The site on this target, a bacterial CSD domain-containing protein, poses a problem of mixed chemistry. Its strands present aromatic and aliphatic side chains, flanked by lysines and glutamates. A binder has to cover the greasy patch without stranding the charges around it.

Target sequence: MKGTVELFNEAKGFGFIKPDEGEKHLIVQRGNIIAPSHSLIEGQRVEFEIIQGEKGLEAVKVNIL

Starting nanobody (VHH): DVQLVESGGGLVNPGGSLRLSCAASGRTSIIYYMGWFRQAPGKEREFVVAIGRDGSTQDAVSLEGRFTISRDNAKNTVYLQINSLRPEDTAVYYCASNLGSDPSYAVLIEYYVYWGQGTLVTVSS

Here is the predicted structure of the unmutated complex.
């Protein structure tokens, strides 16, 4: 699935991704970002998978495109 | 790029009621949950209640339904109705916003990204 990074809070290590399909933002944790920096920048295009985590739905295996 | 401004705090007698408001401005279209938190003197800030874009609500179980959130979409404003006020409800009440739509994250303070300055509610005898 593809989407766009809406916001990434560097200090807290999480962000939000807006999927290309659907209207609901997904949480992404730093540990689920594959990129070497383990960080995202607002506006970046990403590819990811959705899982049902312990607390709710999350984006995982997040790759910068 | 989202601003939140709380109002409506004040001094009230035990058993009374109070209505707080939170006006949002800026890029409000990215917000999914608007929530209320509170911080009593000497305590950690804690979740009270939240309302999603779809109108669904998430409440802290320990508050026994005395706190009701509502929203006026035309004004980008949420309200917190506090009934049957008790001295332990004395706190600074904060409005906050969350971009994520999953209700499990709506109750978790760490995922709220925009915050107001707070409004003080004092319950006296």

Residues are numbered sequentially along each chain, not by an antibody scheme. The structures and changes in binding described here all come from computation, and none has been measured.

The nanobody starts out using mainly CDR3, whose Leu99, Tyr105, Tyr111 and Val113 cover the target's Leu7, Phe14, Phe16 and Ile27. In CDR1, Arg27 pairs with target Glu6. Each trial mutates the template, meaning the best nanobody so far, and is compared with it.

## Trial 1: S104E

In CDR3, Ser104 rests against target Lys55 and hydrogen-bonds to its backbone. Glutamate here is predicted to be neutral, so the template stays. Glu104 still touches the lysine but makes neither that hydrogen bond nor a salt bridge, and the binder's Glu110 loses its own salt bridge to Lys55. Nearby opposite charges do not necessarily pair.

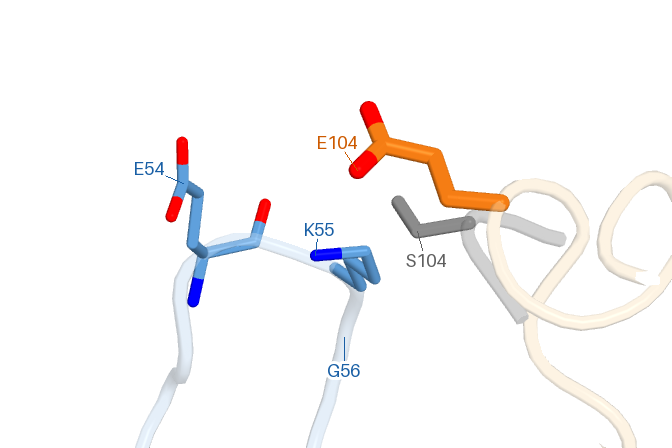
S104E beside target Glu54, Lys55 and Gly56, with the old side chain gray, the new one orange and target residues blue. In every panel, a dashed line is a polar contact in that particular model; a bond that most other predictions lack is treated as absent in the text.

## Trial 2: D102Y

Asp102 of CDR3 lies on target Gly56 and hydrogen-bonds to the backbone of Leu57. With tyrosine, the design ranks about level and is not kept. The ring lies against both residues, perhaps offsetting the lost hydrogen bond. Elsewhere, binder Tyr105 leaves Gly56 and Glu110 releases Lys55.

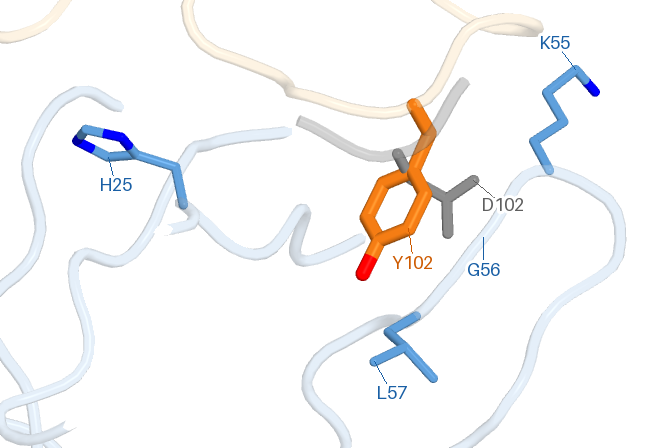
D102Y with target His25, Lys55, Gly56 and Leu57.

## Trial 3: G100S

Gly100, in CDR3, only grazes target Phe16 and His25. Serine is predicted to boost binding and enters the template. It settles against target Phe16 and Ile27, probably filling space that glycine leaves empty. The gain comes even though binder Tyr105 loses its hydrogen bond to target Glu58.

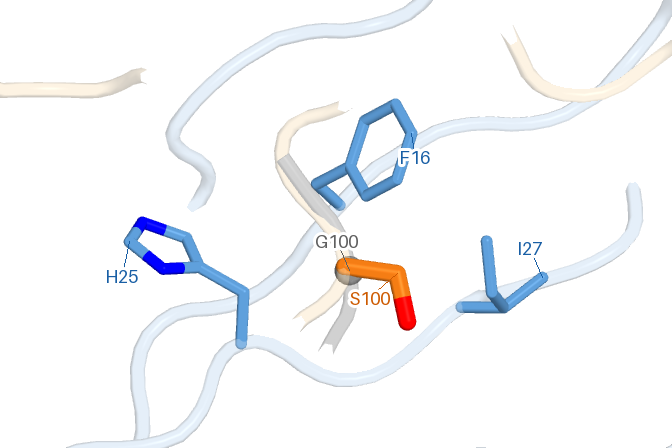
G100S with target Phe16, His25 and Ile27.

## Trial 4: D102H

Asp102 still hydrogen-bonds to the target's Leu57 backbone. The histidine variant ranks lower and is dropped. His102 bonds to the Lys55 backbone instead and touches Lys55 and Gly56. Other contacts shuffle: binder Tyr105 regains target Glu58 but leaves Gly56, and the Glu110 salt bridge opens. Tyrosine gives up the same Leu57 bond without penalty, so that loss alone is an unlikely explanation.

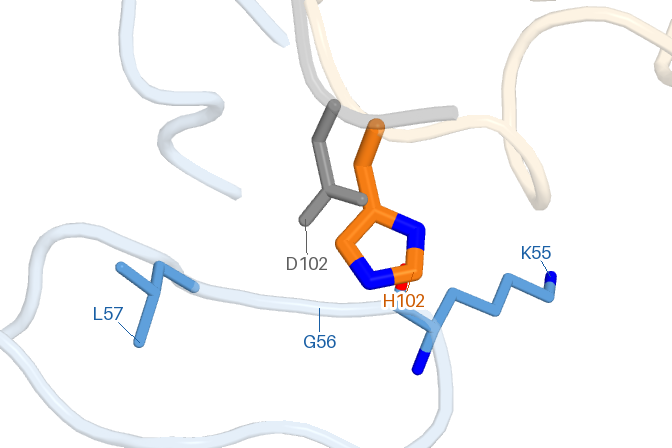
D102H with target Lys55, Gly56 and Leu57.

## Trial 5: S104G

In the current template, Ser104 merely brushes target Lys55 and Gly56. Removing its side chain is predicted to be beneficial, and the mutation is kept. Gly104 itself hardly meets the target, but binder Leu99 reaches His25, Asp102 reaches Gly56 and Tyr105 recovers its bond to Glu58. Glycine's backbone freedom may let the loop seat better, outweighing the loss of binder Ile30's contact with Glu6 and Glu110's with Lys55.

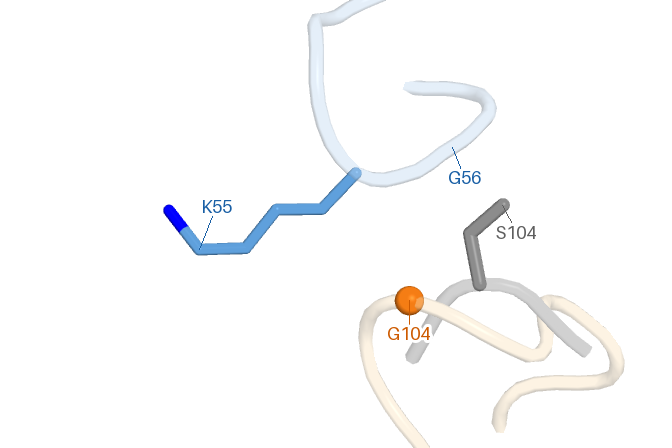
S104G near target Lys55 and Gly56.

## Trial 6: Y105F

Tyr105 of CDR3 sits against target Ile27, Lys55 and Gly56, with a hydrogen bond to Glu58. Predicted binding is essentially unchanged with phenylalanine, and tyrosine stays. Phe105 touches all these residues without the bond, suggesting that the ring matters more than the hydroxyl.

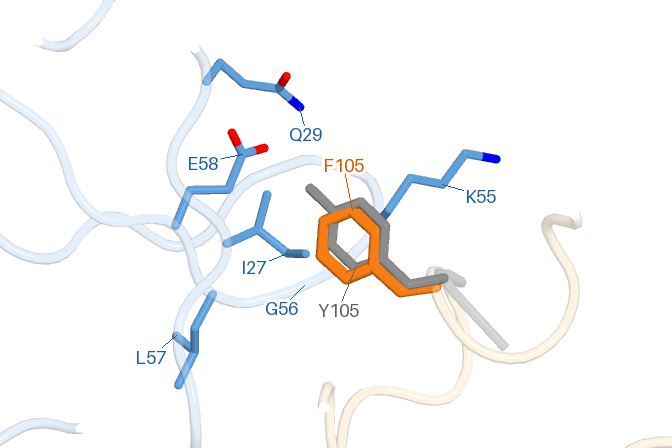
Y105F among target Ile27, Lys55, Gly56 and Glu58.

## Trial 7: I30P and Y111E

Ile30 in CDR1 skims target Glu6 and His25, while Tyr111 in CDR3 covers Phe14 and Ile27 and hydrogen-bonds to Gln29. The double mutant ranks far lower and is discarded. It yields no reliable model of the complex, so no new contacts can be described. A carboxylate plausibly suits that hydrophobic patch poorly, but proline could also distort CDR1, and the effects cannot be separated.

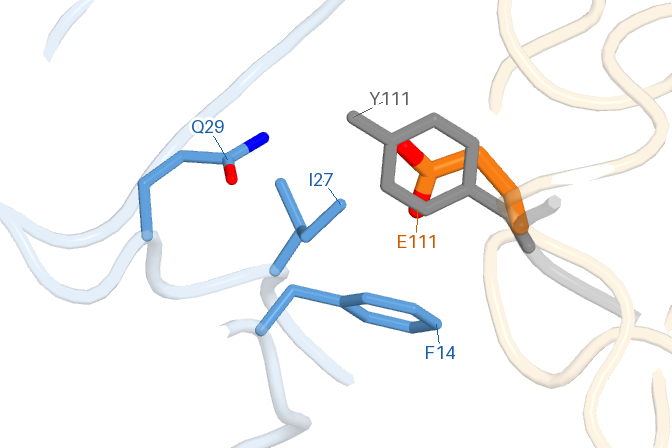
Y111E with target Phe14, Ile27 and Gln29.

## Trial 8: S101W

Ser101 of CDR3 contacts target Lys24. Tryptophan is predicted to boost binding, and the template takes it up. The indole spans both Glu23 and Lys24 of this target loop. Charged side chains have hydrocarbon stems, which likely give a broad ring something to lie on.

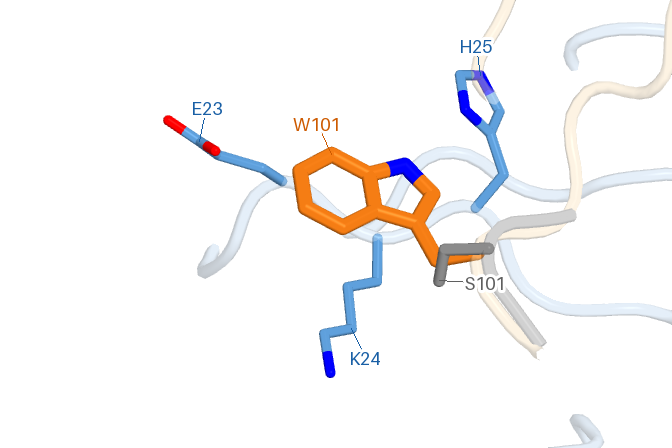
S101W with target Glu23, Lys24 and His25.

## Trial 9: Y105F

On the updated template, Tyr105 touches target Ile27, Lys55, Gly56 and Glu58, hydrogen-bonding to the last. The mutation is again predicted to be neutral and is not adopted. Phenylalanine keeps the same neighbors, further evidence that the hydroxyl is dispensable.

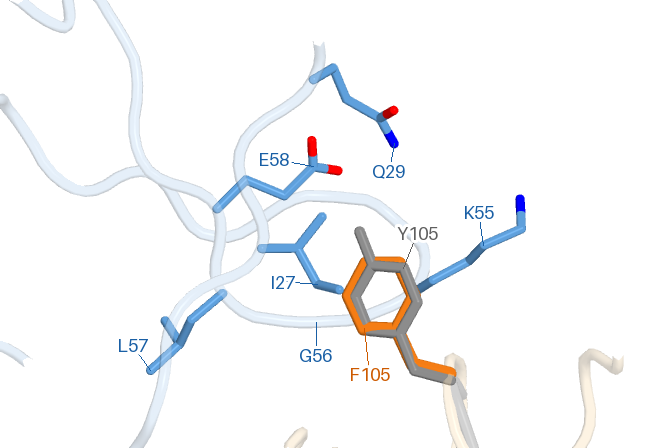
Y105F with target Ile27, Gln29, Lys55 and Glu58.

## Trial 10: L108D and E110W

Within CDR3, Leu108 leans on target Lys55, and Glu110 now makes only glancing contact with Lys12 and Phe14. Together the mutations rank higher, and both are carried forward. Asp108 forms a salt bridge with Lys55. Trp110 lies against Lys12 and Phe14, its backbone hydrogen-bonding to Lys12, and binder Val113 gains target Phe16. Charge pairing and added aromatic cover could each help, but neither is tested alone.

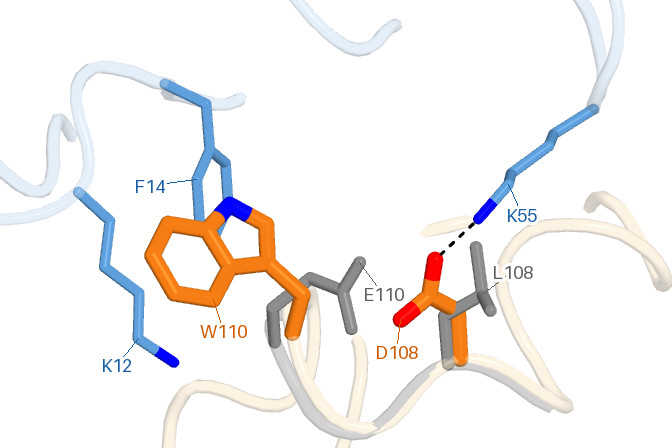
L108D and E110W with target Lys12, Phe14 and Lys55.

## Trial 11: Y112Q

Tyr112 of CDR3 has just a faint contact with target Lys12. Glutamine is predicted to diminish binding sharply, so the template is unchanged. Gln112 finds no lasting partner, binder Trp110 loses its backbone bond to Lys12, and binder Tyr114 leaves target Leu7. The tyrosine may brace the loop so that its neighbors can engage.

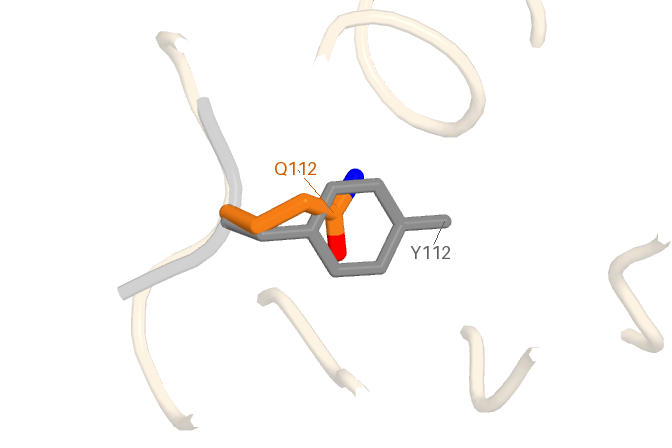
Y112Q, with no target residue close enough to be drawn.

## Trial 12: L99I and Y111F

Leu99 of CDR3 nestles among target Glu6, Leu7, Phe16 and His25; Tyr111 covers Phe14 and Ile27 and bonds to Gln29. This pair is predicted to be strongly deleterious and is set aside. Ile99 no longer reaches Glu6, while Phe111 keeps the hydrophobic contacts but lacks the hydrogen bond. Altered branching, the missing hydroxyl or both may be responsible, conservative as the mutations look.

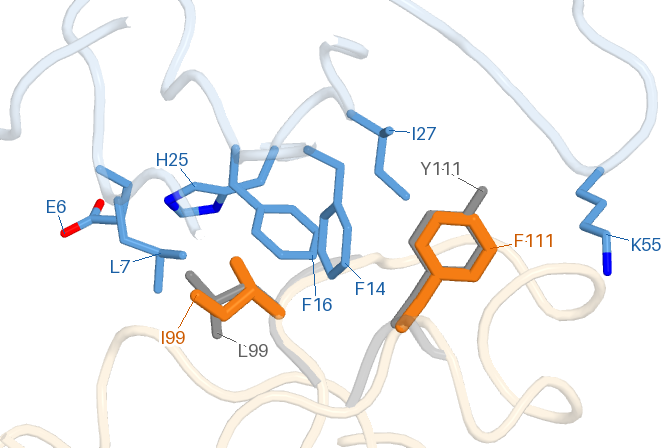
L99I and Y111F with target Glu6, Leu7, Phe14, Phe16 and Ile27.

## Trial 13: W101L

Trp101 stretches across target Glu23 and Lys24. Leucine ranks lower, so tryptophan remains. Leu101 reaches only Lys24, as serine does, and binder Leu99 slips off target Leu7. The position seems to reward breadth more than hydrophobicity alone.

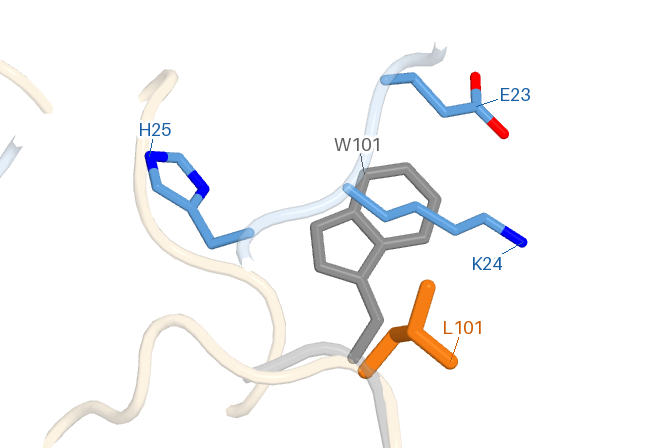
W101L with target Glu23, Lys24 and His25.

## Trial 14: L99A

Leu99 again starts in contact with target Glu6, Leu7, Phe16 and His25. Trimming it to alanine is predicted to diminish binding, and leucine is retained. Ala99 keeps Phe16 and gains a backbone hydrogen bond to His25, but binder Val113 loses target Leu7 and Phe16. New contacts from binder Arg27, Ser100 and Trp101 apparently cannot compensate for thinner hydrophobic cover.

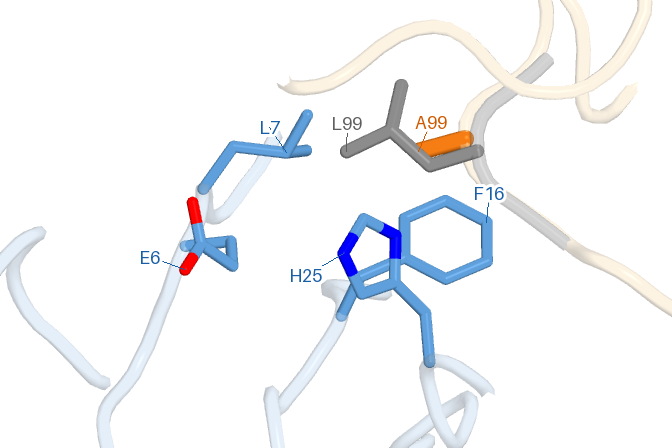
L99A with target Glu6, Leu7, Phe16 and His25.

## Trial 15: R27E and S100N

Arg27 in CDR1 forms salt bridges with target Glu6 and Glu42, while Ser100 by now only skims Phe16. The combination ranks lower and is not kept. Glu27 loses those bridges and puts negative charge near Glu42. Asn100 meets target Phe16 and Ile27 and bonds to the His25 backbone, while binder Leu99 loses Leu7. Charge reversal is the likelier culprit, though the trial does not isolate it.

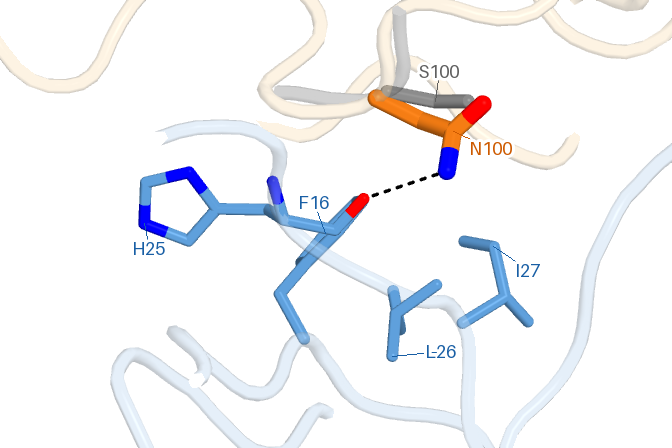
S100N with target Phe16, His25, Leu26 and Ile27.

## Trial 16: N98D

Asn98 of CDR3 sits at the fringe of target Phe16. Aspartate is predicted to be deleterious, and the template stands. Asp98 is just as peripheral; binder Val113 loses Phe16, while the Leu99 backbone gains a bond to target His25. These shifts do not clearly explain the result, though an unpaired charge beside the hydrophobic patch may be costly.

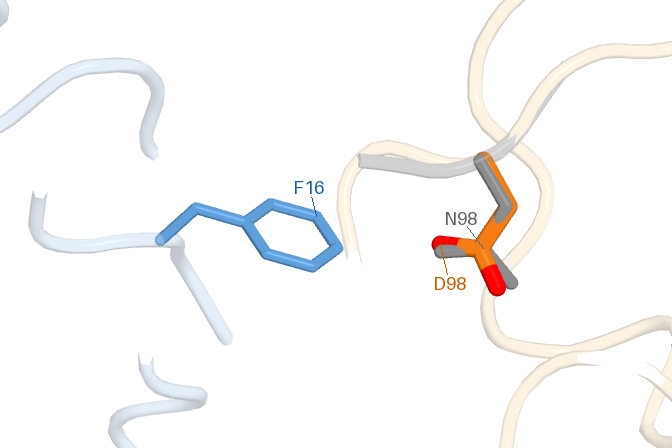
N98D near target Phe16.

## The final template

The best design carries G100S, S101W, S104G, L108D and E110W, all in CDR3. It ranks far higher than the starting nanobody, and its interface is modelled with confidence.

Final sequence: DVQLVESGGGLVNPGGSLRLSCAASGRTSIIYYMGWFRQAPGKEREFVVAIGRDGSTQDAVSLEGRFTISRDNAKNTVYLQINSLRPEDTAVYYCASNLSWDPGYAVDIWYYVYWGQGTLVTVSS

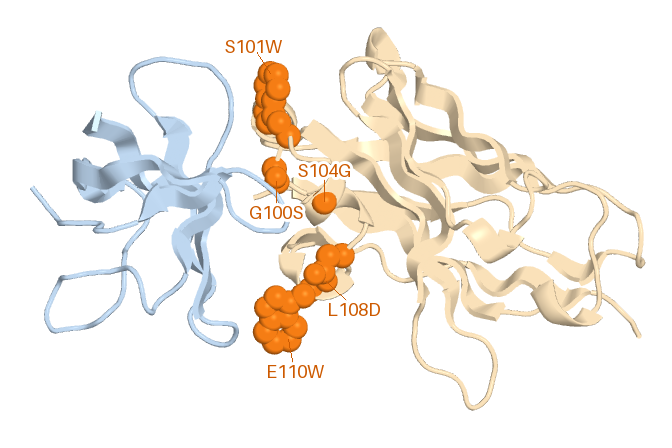
The whole final complex, with the target pale blue, the binder pale orange and side chains that differ from the start as orange spheres.

## What this target wants

The predictions favor thorough hydrophobic cover of target Leu7, Phe14, Phe16 and Ile27, supplied by binder Leu99, Tyr111, Val113 and Tyr114 together with a ring at 105, either tyrosine or phenylalanine. At the edges, they favor tryptophan at 101 over target Glu23 and Lys24, and the combination of Trp110 on Lys12 and Phe14 with Asp108 opposite Lys55. Binder Arg27 complements the target's acidic Glu6 and Glu42.

Positions with little direct contact also appear to count: the models prefer serine to glycine at binder position 100, glycine at 104 and tyrosine at 112. They disfavor smaller side chains at 99 and 101, histidine at 102, aspartate at 98 and especially glutamine at 112. Reversing the charge at 27 or replacing Tyr111 also looks risky, although those warnings rest on paired mutations.